On the modelled target, the binder covers a patch built from two helical stretches, the strands beside them and the connecting loops. Oily residues (V18, V40, I65, F66, V67, L86, I99) sit among basic ones (R38, R39, R64, K70, K97), with Y34, N37, Y68, N71, A72 and S75 along the helices. The patch therefore offers both grease to bury and positive charge to answer.

The target is a putative Se/S carrier protein-like domain-containing protein from a Clostridiales bacterium, possibly one domain of it: MYKDISLFMPRRKVMEYVVAAFRSRASVVAFYEYLRNRRVNAEIVNTPKEAGVGCGLSVKFSPRIFVYVKNAVFSSGIKNFAGFFLVKTVAGRRFVKSI

The binder is an antibody Fv, with heavy-chain residues marked H: and light-chain residues L:, each chain numbered straight through from 1. The starting design, and first template, was: VH: QVQLVQSGAEVKKPGSSVKVSCKASGGSIRNYVISWVRQAPGQGLEWMGWILPILDFTNYAQKFQGRVIITADESSNTAYMELNSLKSEDTAVYYCAKLNAYVSPRPGEGPVEYLDIWGQGTMVTVSS VL: DIVLTQTPLSLPVSLGDQASISCRSSQSLDDGNGGIYLHWYLQKPGQSPKLLIYKTSNRASGVPDRFSGSGSGTDFTLKISRVEAEDLGVYFCSQVDLSPPTTFGAGTKLELK

This is the structural model for those sequences.
Amino acid sequence: MYKDISLFMPRRKVMEYVVAAFRSRASVVAFYEYLRNRRVNAEIVNTPKEAGVGCGLSVKFSPRIFVYVKNAVFSSGIKNFAGFFLVKTVAGRRFVKSI
Amino acid sequence: QVQLVQSGAEVKKPGSSVKVSCKASGGSIRNYVISWVRQAPGQGLEWMGWILPILDFTNYAQKFQGRVIITADESSNTAYMELNSLKSEDTAVYYCAKLNAYVSPRPGEGPVEYLDIWGQGTMVTVSS
Amino acid sequence: DIVLTQTPLSLPVSLGDQASISCRSSQSLDDGNGGIYLHWYLQKPGQSPKLLIYKTSNRASGVPDRFSGSGSGTDFTLKISRVEAEDLGVYFCSQVDLSPPTTFGAGTKLELK
Repeated sequence: MYKDISLFMPRRKVMEYVVAAFRSRASVVAFYEYLRNRRVNAEIVNTPKEAGVGCGLSVKFSPRIFVYVKNAVFSSGIKNFAGFFLVKTVAGRRFVKSI
Repeated sequence: QVQLVQSGAEVKKPGSSVKVSCKASGGSIRNYVISWVRQAPGQGLEWMGWILPILDFTNYAQKFQGRVIITADESSNTAYMELNSLKSEDTAVYYCAKLNAYVSPRPGEGPVEYLDIWGQGTMVTVSS
Repeated sequence: DIVLTQTPLSLPVSLGDQASISCRSSQSLDDGNGGIYLHWYLQKPGQSPKLLIYKTSNRASGVPDRFSGSGSGTDFTLKISRVEAEDLGVYFCSQVDLSPPTTFGAGTKLELK
């Protein structure tokens, strides 16, 4: 079986992802489940400290599906949304940007 | 409601470049996926690439990789498509279009996406 | 790349006829859970394409109910129950994905006999 192509293409230690932060853990879990039930890849991770908002947990997903997930925050009706943040790691250095 | 208005027709010589603009109204282009699609006379539709300005994220069709540059200027609410090293086969109407993309509200359904708002088109003629 | 094959490429009709246009994809567009990712556009002469049917069977806003879409897997059909003059033009099927490439069928020209 062939591995996920993303595992074969590390690009100079550049890694990118987006997190959706919420102000409660219940909202994070609810949003994660909402996405999983709709066949959207996501995982629960610690909120980057640089974001400065939320409950400490966030929903992580690939930037390439940002448009889908952005619309899902609104359509899910899940409360306490605190923002989206783009996270880049370049040569072990982390950069976080509100988007 | 969202509208996309494109720049006017252009006549170009082979080897030159063209830059087509696509100005949005009724919303901020920053948050849209703007696709570029062309149509040669009497032919079908051919996807060229797209941009998501909020992430500065672009994707190009392999056929155009290296010749096309898609950009956006948030201050003017305008997306651009630049095609370099023009050839006669690049004669076409060039469209910008906004992607509508969302997670279905129904459990078990996958994501939904389609091009819902199109610009009026820009005729680019490449002739010697 | 997903190849979409439309038949016929030209469909001559008289006003009031029923019309049927086929689109066949090189891969299944059905995810088994009601997600069917085939869309139809109409391009009238001198105009940009306009969305007609999304996700196989859903009419876009303002599209008359004489238009219907159906299909699953690799085989999709657009039907017009009674052709009117404003329906003349080129019909394209399309699959759209944020992961390139987006592809279109070659088009079916609906025209008067």

Structures and binding effects here are all computed, not measured: each effect is a judgement drawn from how a structure prediction model scored the interface. The model gave no confident pose for the starting design, so its residues' contacts are unknown.

The first step was a single swap, H:Y102V, in the long CDR-H3 loop. What Y102 touched was unknown. The swap was predicted to impair binding, and the template stayed as it was. V102 had no reliable contacts either, so the loss can't be traced to one; valine does give up the tyrosine's ring and hydroxyl.

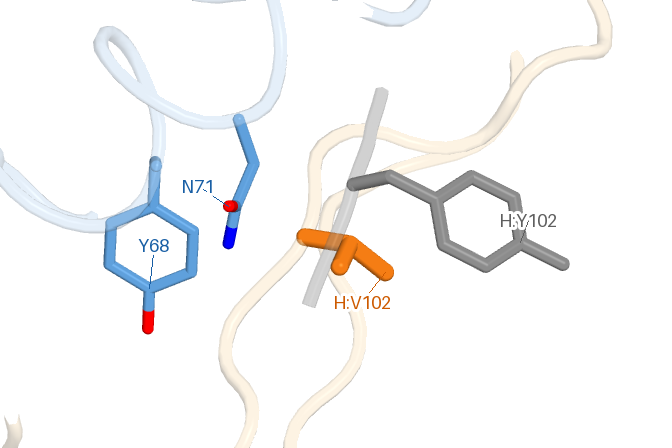
H:Y102V in close-up, with the old side chain in gray, the new one in orange and target Y68 and N71 in blue. In every panel, a dashed line is a polar contact in that particular model; some don't hold up in repeat predictions, and the text doesn't count them.

The next step combined H:I54W in CDR-H2, H:V103F in CDR-H3 and L:L98F in CDR-L3, none with known contacts beforehand. Together they were predicted to impair binding, so the template was kept. Still no confident pose emerged. All three put a bulky ring where a smaller oily side chain had been, and crowding is a possible cause, though the step can't say at which position.

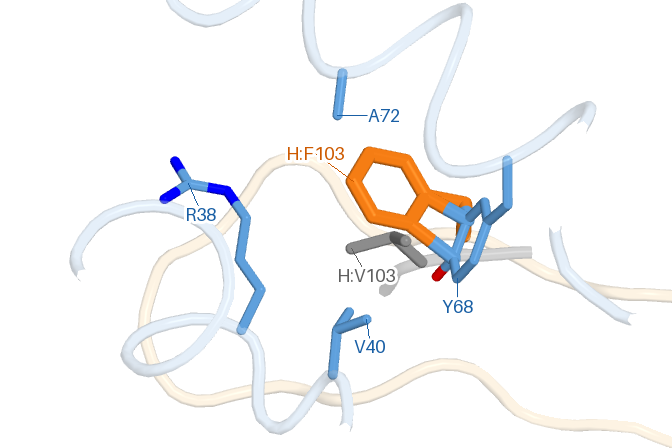
H:V103F, with the old binder laid onto the new pose, near target R38, V40, Y68 and A72.

H:G110E then put an acidic side chain on a CDR-H3 glycine whose surroundings were not reliably modelled. Binding was predicted to be impaired, and the template did not change. An acid might seem suited to such a basic surface, but no dependable contact formed. Glycine's small size and flexibility may matter more here than added charge.

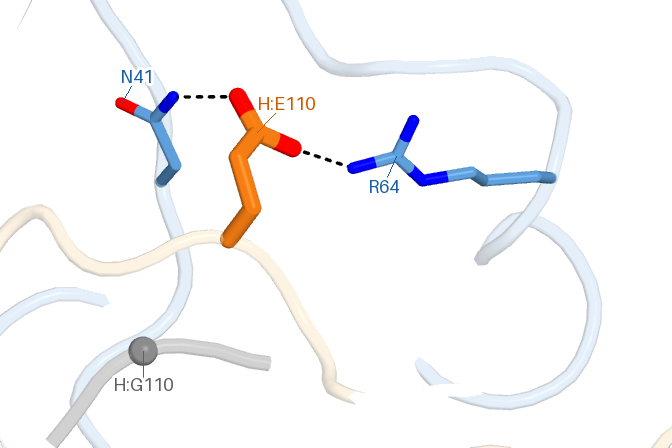
H:G110E, with the old binder laid onto the new pose, near target N41 and R64.

Three heavy-chain swaps followed together: H:V33I in CDR-H1, H:L55W in CDR-H2 and H:Y102K in CDR-H3. Their earlier contacts were unknown. The prediction was again impaired binding, and none was carried forward. The new residues had no confident placement. A lysine facing a basic patch could be repelled, but the step doesn't separate that from the effect of the larger tryptophan.

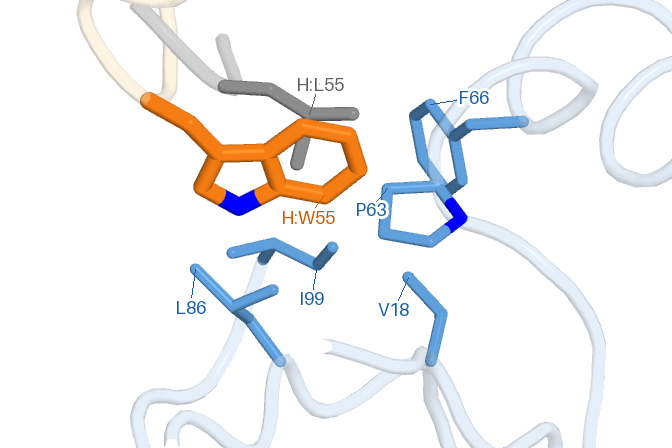
H:L55W beside target V18, P63, F66, L86 and I99.

At H:A101, a small CDR-H3 residue with no established contacts, the swap was H:A101Y. It was predicted to impair binding, leaving the template in place. Y101 gained no confident contact. Since this was a single swap, the cost belongs to it, and the tyrosine may simply be too large for the position.

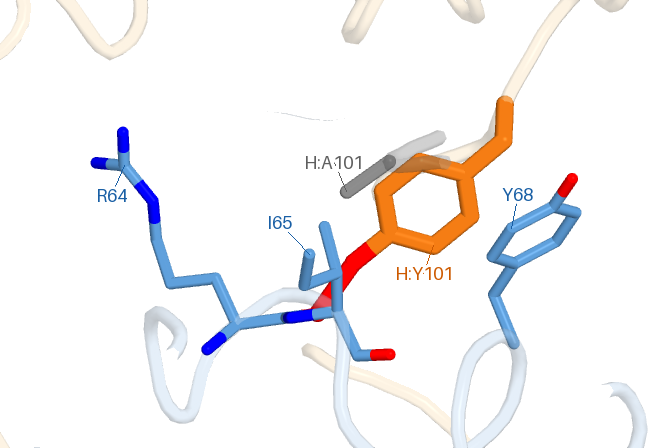
H:A101Y, with the old binder laid onto the new pose, near target R64, I65 and Y68.

H:L55H returned to CDR-H2, again without a trustworthy view of what L55 touched. This swap, too, was predicted to impair binding and was dropped. H55 had no confident contacts. Histidine is more polar than leucine, which could be a drawback near the oily part of the patch.

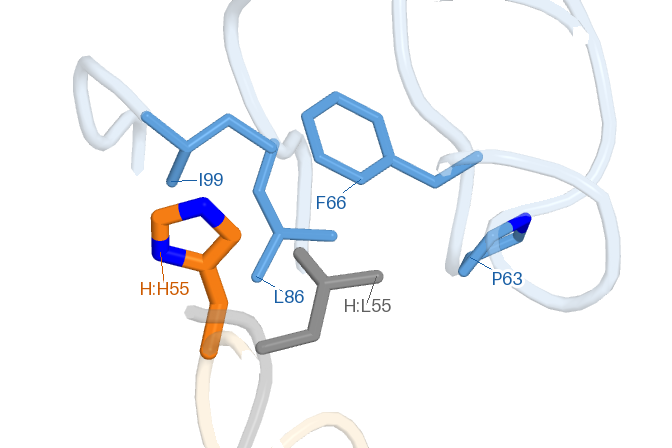
H:L55H beside target P63, F66, L86 and I99.

H:G108T changed another CDR-H3 glycine, its contacts likewise unresolved. Predicted binding was impaired, and the template held. No contact explains the result, but threonine is bulkier and stiffens the backbone, which may not suit this turn of the loop.

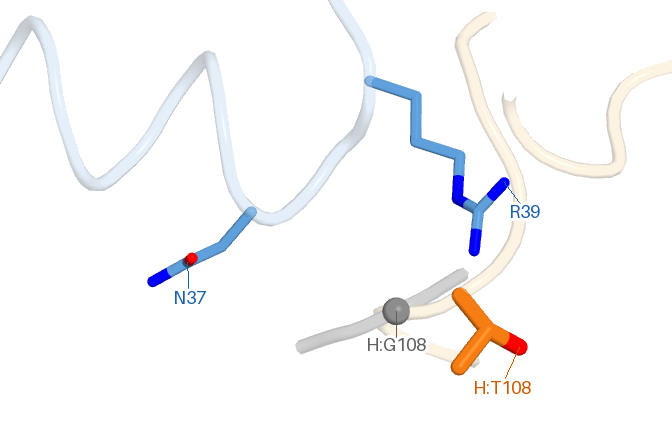
H:G108T near target N37 and R39.

With H:G110T, the glycine at 110 was replaced by a small, uncharged residue; nothing was known of its contacts. Impaired binding was predicted once more, and the swap was not kept. Glutamate and threonine differ in charge yet both lost ground here, which points to the need for glycine itself rather than to a charge effect.

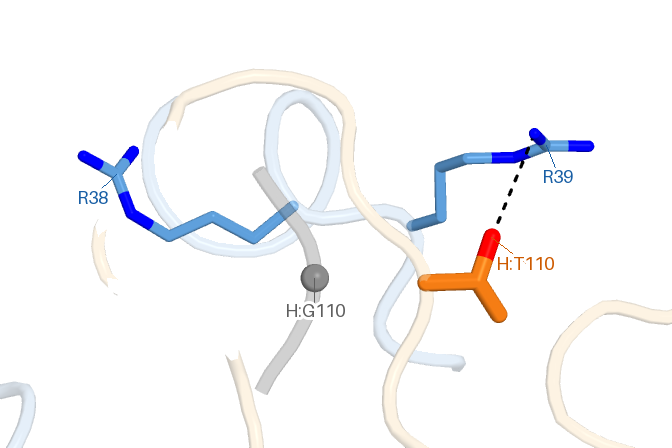
H:G110T near target R38 and R39.

Three CDR-H3 swaps came next as a set: H:Y102V, H:V103L and H:G108R, all at positions without confident contacts. The set was predicted to impair binding and the template was unchanged. H:Y102V had already done so alone. The arginine adds bulk and positive charge beside a basic surface, but its share of the loss is not isolated.

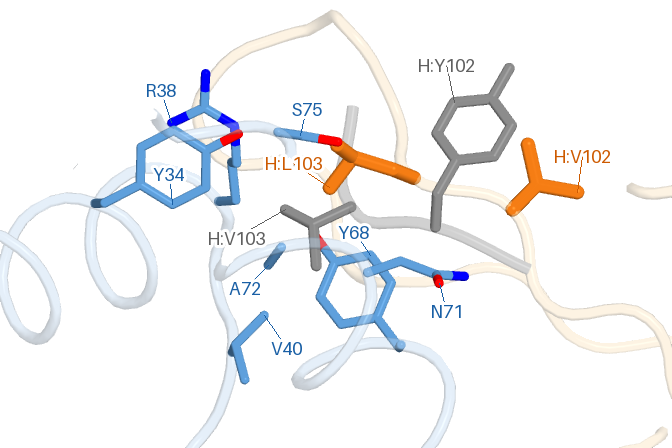
H:V103L and H:Y102V near target Y34, R38, V40, Y68, N71, A72 and S75.

A milder set joined H:N31S and H:V33I in CDR-H1 with L:D31E in CDR-L1. The old contacts were unknown here as well. Predicted binding was about the same, so the template was left alone. The new residues still lacked a confident pose. Each swap keeps the general character of the original: polar, oily and acidic, respectively, which may be why little moved.

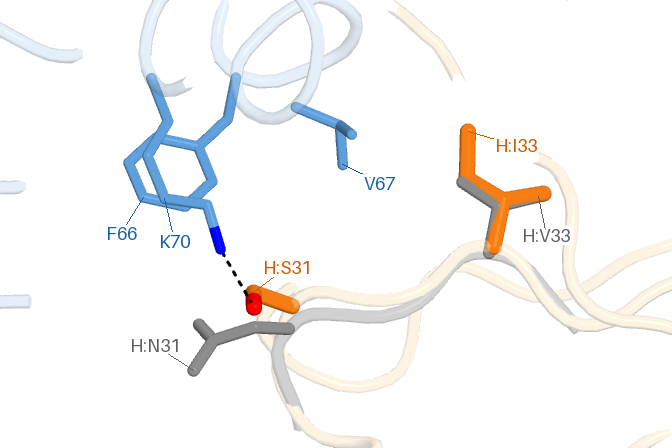
H:N31S and H:V33I, with the old binder laid onto the new pose, near target F66, V67 and K70.

The following step paired H:A101I and H:P111S in CDR-H3 with L:L98V in CDR-L3, with no reliable contacts to start from. It was predicted to impair binding, and all three were discarded. None of the new side chains was confidently placed. Serine is less oily and less rigid than proline, one possible weakness among three changes that were not tested apart.

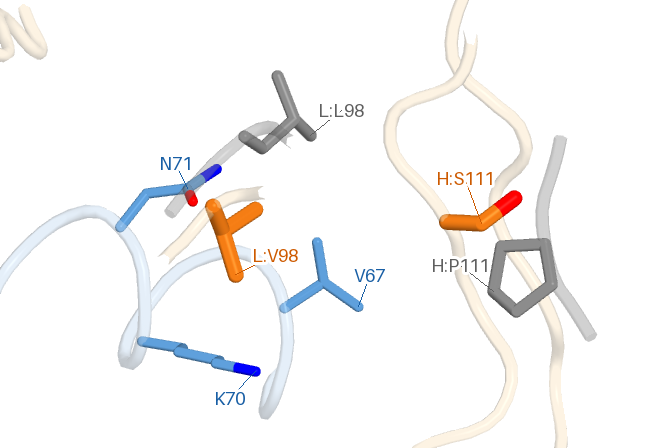
L:L98V and H:P111S, with the old binder laid onto the new pose, near target V67, K70 and N71.

Another mixed step brought H:A101V and H:E113F in CDR-H3 together with L:S99N in CDR-L3; the old residues' contacts were still unresolved. This set was predicted to improve binding by a large margin, and all three swaps entered the template. Now there was a confident pose. V101 packed against target V67, Y68 and N71, and F113 against Y68, while N99 had no steady contact. Trading an acid for an aromatic ring plausibly suits a tyrosine neighbor, but the gain belongs to the set.

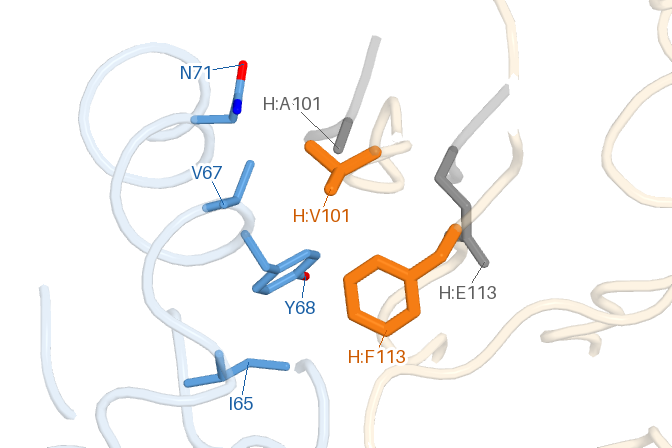
H:A101V and H:E113F near target I65, V67, Y68 and N71.

H:F57L addressed the edge of CDR-H2, where F57 packed on target P63 and R64. The swap was predicted to improve binding and became part of the template. L57 packed on the same two residues, and the backbone of L:L98 gained a hydrogen bond to R64. Leucine evidently keeps the oily cover without a ring; why it should score higher is not clear from its own contacts.

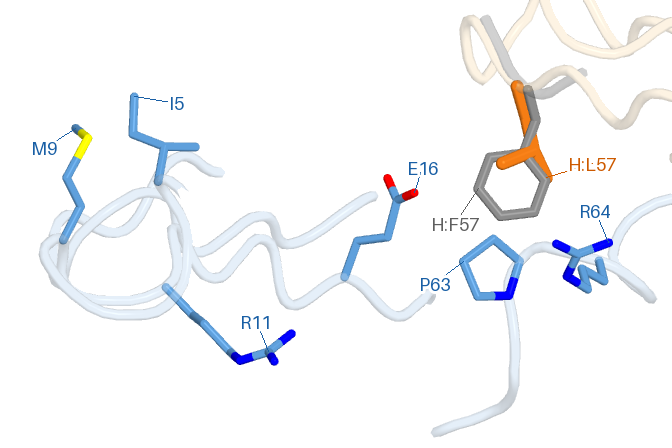
H:F57L near target I5, M9, R11, E16, P63 and R64.

L:D97N removed a negative charge from CDR-L3, at a residue with no steady hold on the target. Predicted binding was essentially unchanged, and D97 stayed in the template. N97 made no steady contact either, which fits a position where the side chain's charge matters little.

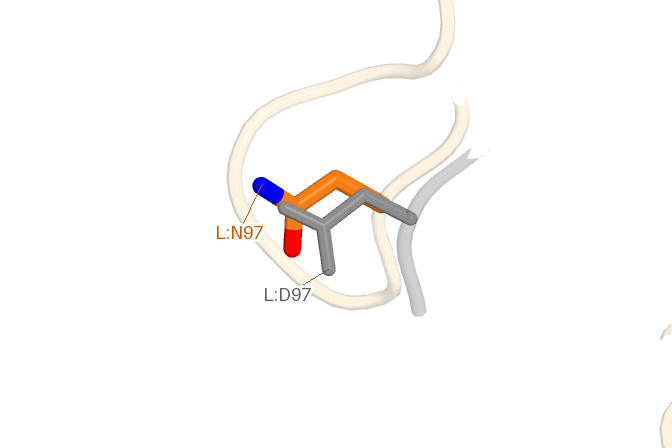
L:D97N, with no target residue close enough to be drawn.

The next set was H:Y102R, L:N33K and L:L98Y. Y102 brushed target Y68, N33 made slight contact with R39, and L98's backbone hydrogen-bonded to R64. The prediction was no real change, so none was adopted. R102 still only grazed Y68 and K33 lost its steady contact, while Y98 packed on R64 and I65. H:L55 let go of L86, and H:V101 exchanged packing on N71 for a backbone hydrogen bond to it. Gains and losses may have offset each other.

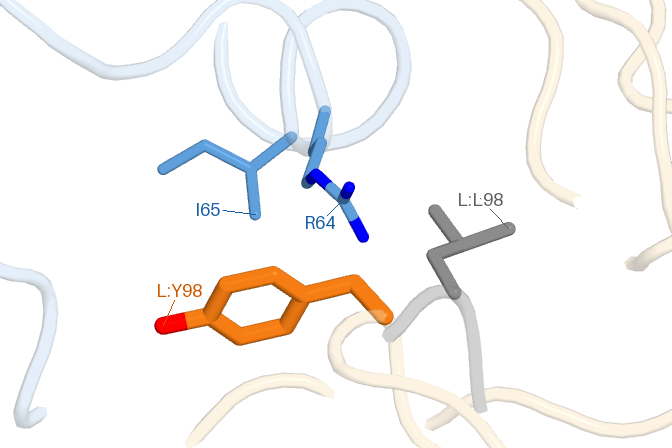
L:L98Y near target R64 and I65.

H:E109Q, H:F113S and L:L98M were then combined. E109 lightly touched target N37, R38 and R39, F113 had light contact with I65 and Y68, and L98 held R64 through its backbone. Together they were predicted to impair binding, and the template stood. S113 lost its contact, Q109 no longer reached R39, and M98 only skimmed R64. H:V103 also stopped packing on S75. Losing an aromatic ring and a negative charge could both hurt here, but the step doesn't apportion the blame.

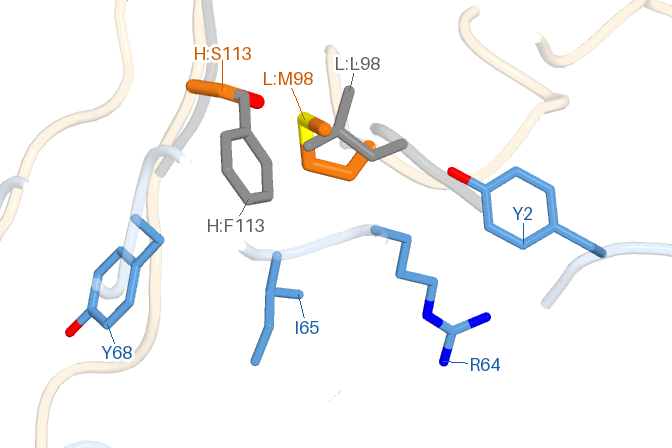
L:L98M and H:F113S near target Y2, R64, I65 and Y68.

H:V103L tested one oily residue against another in the middle of CDR-H3, where V103 packed on target Y34, Y68, N71, A72 and S75. It was predicted to impair binding severely, and V103 was retained. The confident pose disappeared altogether. Both side chains are oily, so size is the likelier problem: leucine is slightly larger, and the space appears tight.

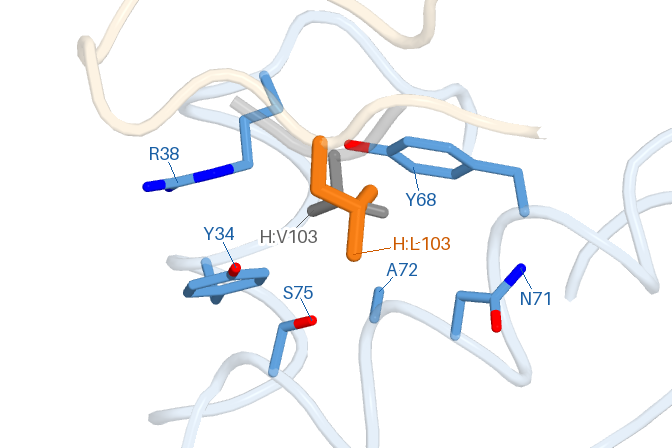
H:V103L near target Y34, R38, Y68, N71, A72 and S75.

A light-chain set brought back L:N33K and L:L98Y, now with L:P101R. N33 touched target R39 lightly, L98's backbone bonded to R64, and P101 had no steady contact. The set was predicted to improve binding, and all three swaps were carried forward. K33's backbone hydrogen-bonded to R39, Y98 lightly met R39 and I65, and R101 remained without steady contact. Around them, L:N99 and L:P100 packed on R64 and H:F113 on I65, though H:L55 lost L86. Closer cover of R64 may be the benefit; no single swap can claim it.

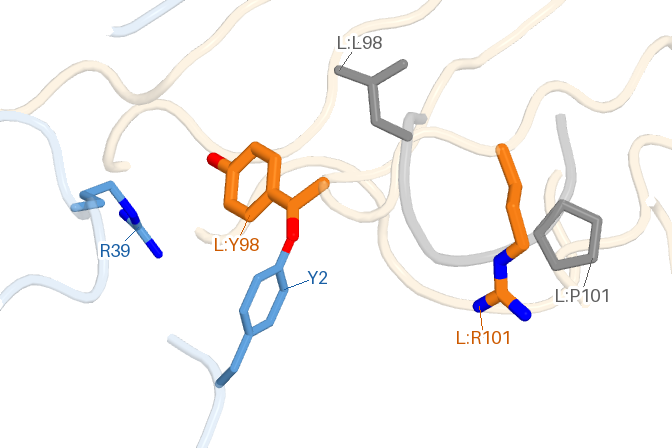
L:L98Y and L:P101R, with the old binder laid onto the new pose, near target Y2 and R39.

That template is the overall best, with a confident modelled interface and predicted binding far better than the starting design's. It carries H:A101V, H:E113F, H:F57L, L:S99N, L:N33K, L:L98Y and L:P101R: VH: QVQLVQSGAEVKKPGSSVKVSCKASGGSIRNYVISWVRQAPGQGLEWMGWILPILDLTNYAQKFQGRVIITADESSNTAYMELNSLKSEDTAVYYCAKLNVYVSPRPGEGPVFYLDIWGQGTMVTVSS VL: DIVLTQTPLSLPVSLGDQASISCRSSQSLDDGKGGIYLHWYLQKPGQSPKLLIYKTSNRASGVPDRFSGSGSGTDFTLKISRVEAEDLGVYFCSQVDYNPRTTFGAGTKLELK

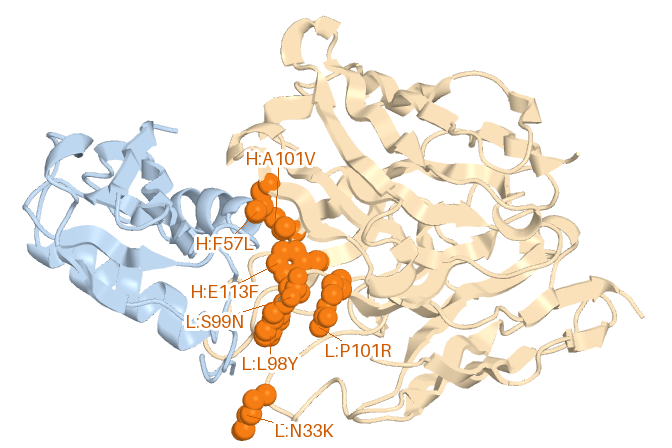
The whole final complex, with the target in pale blue, the binder in pale orange and the side chains that differ from the start as orange spheres.

The predictions favor a binder that sets compact, oily side chains from CDR-H3 against the helices. H:V103 is the clearest case: leucine failed there alone, and the sets with leucine or phenylalanine fared no better. At H:101, valine worked within a set, while tyrosine failed alone. An aromatic at H:113 is favored over glutamate or serine, though only in combinations. In CDR-H2, H:L55 is best left as leucine over P63, F66 and I99, and leucine at H:57 suits P63 and R64. Glycines at H:108 and H:110 are worth keeping; G108 also pairs backbone to backbone with N37.

Around the basic rim, L:D31 forms a salt bridge with R39, and the light chain's N99 and P100 cover R64. Tyrosine at L:98 is acceptable, but its benefit was never isolated. What the predictions advise against is extra bulk in the CDR-H3 core, side chains on those glycines, and charge added without a defined partner.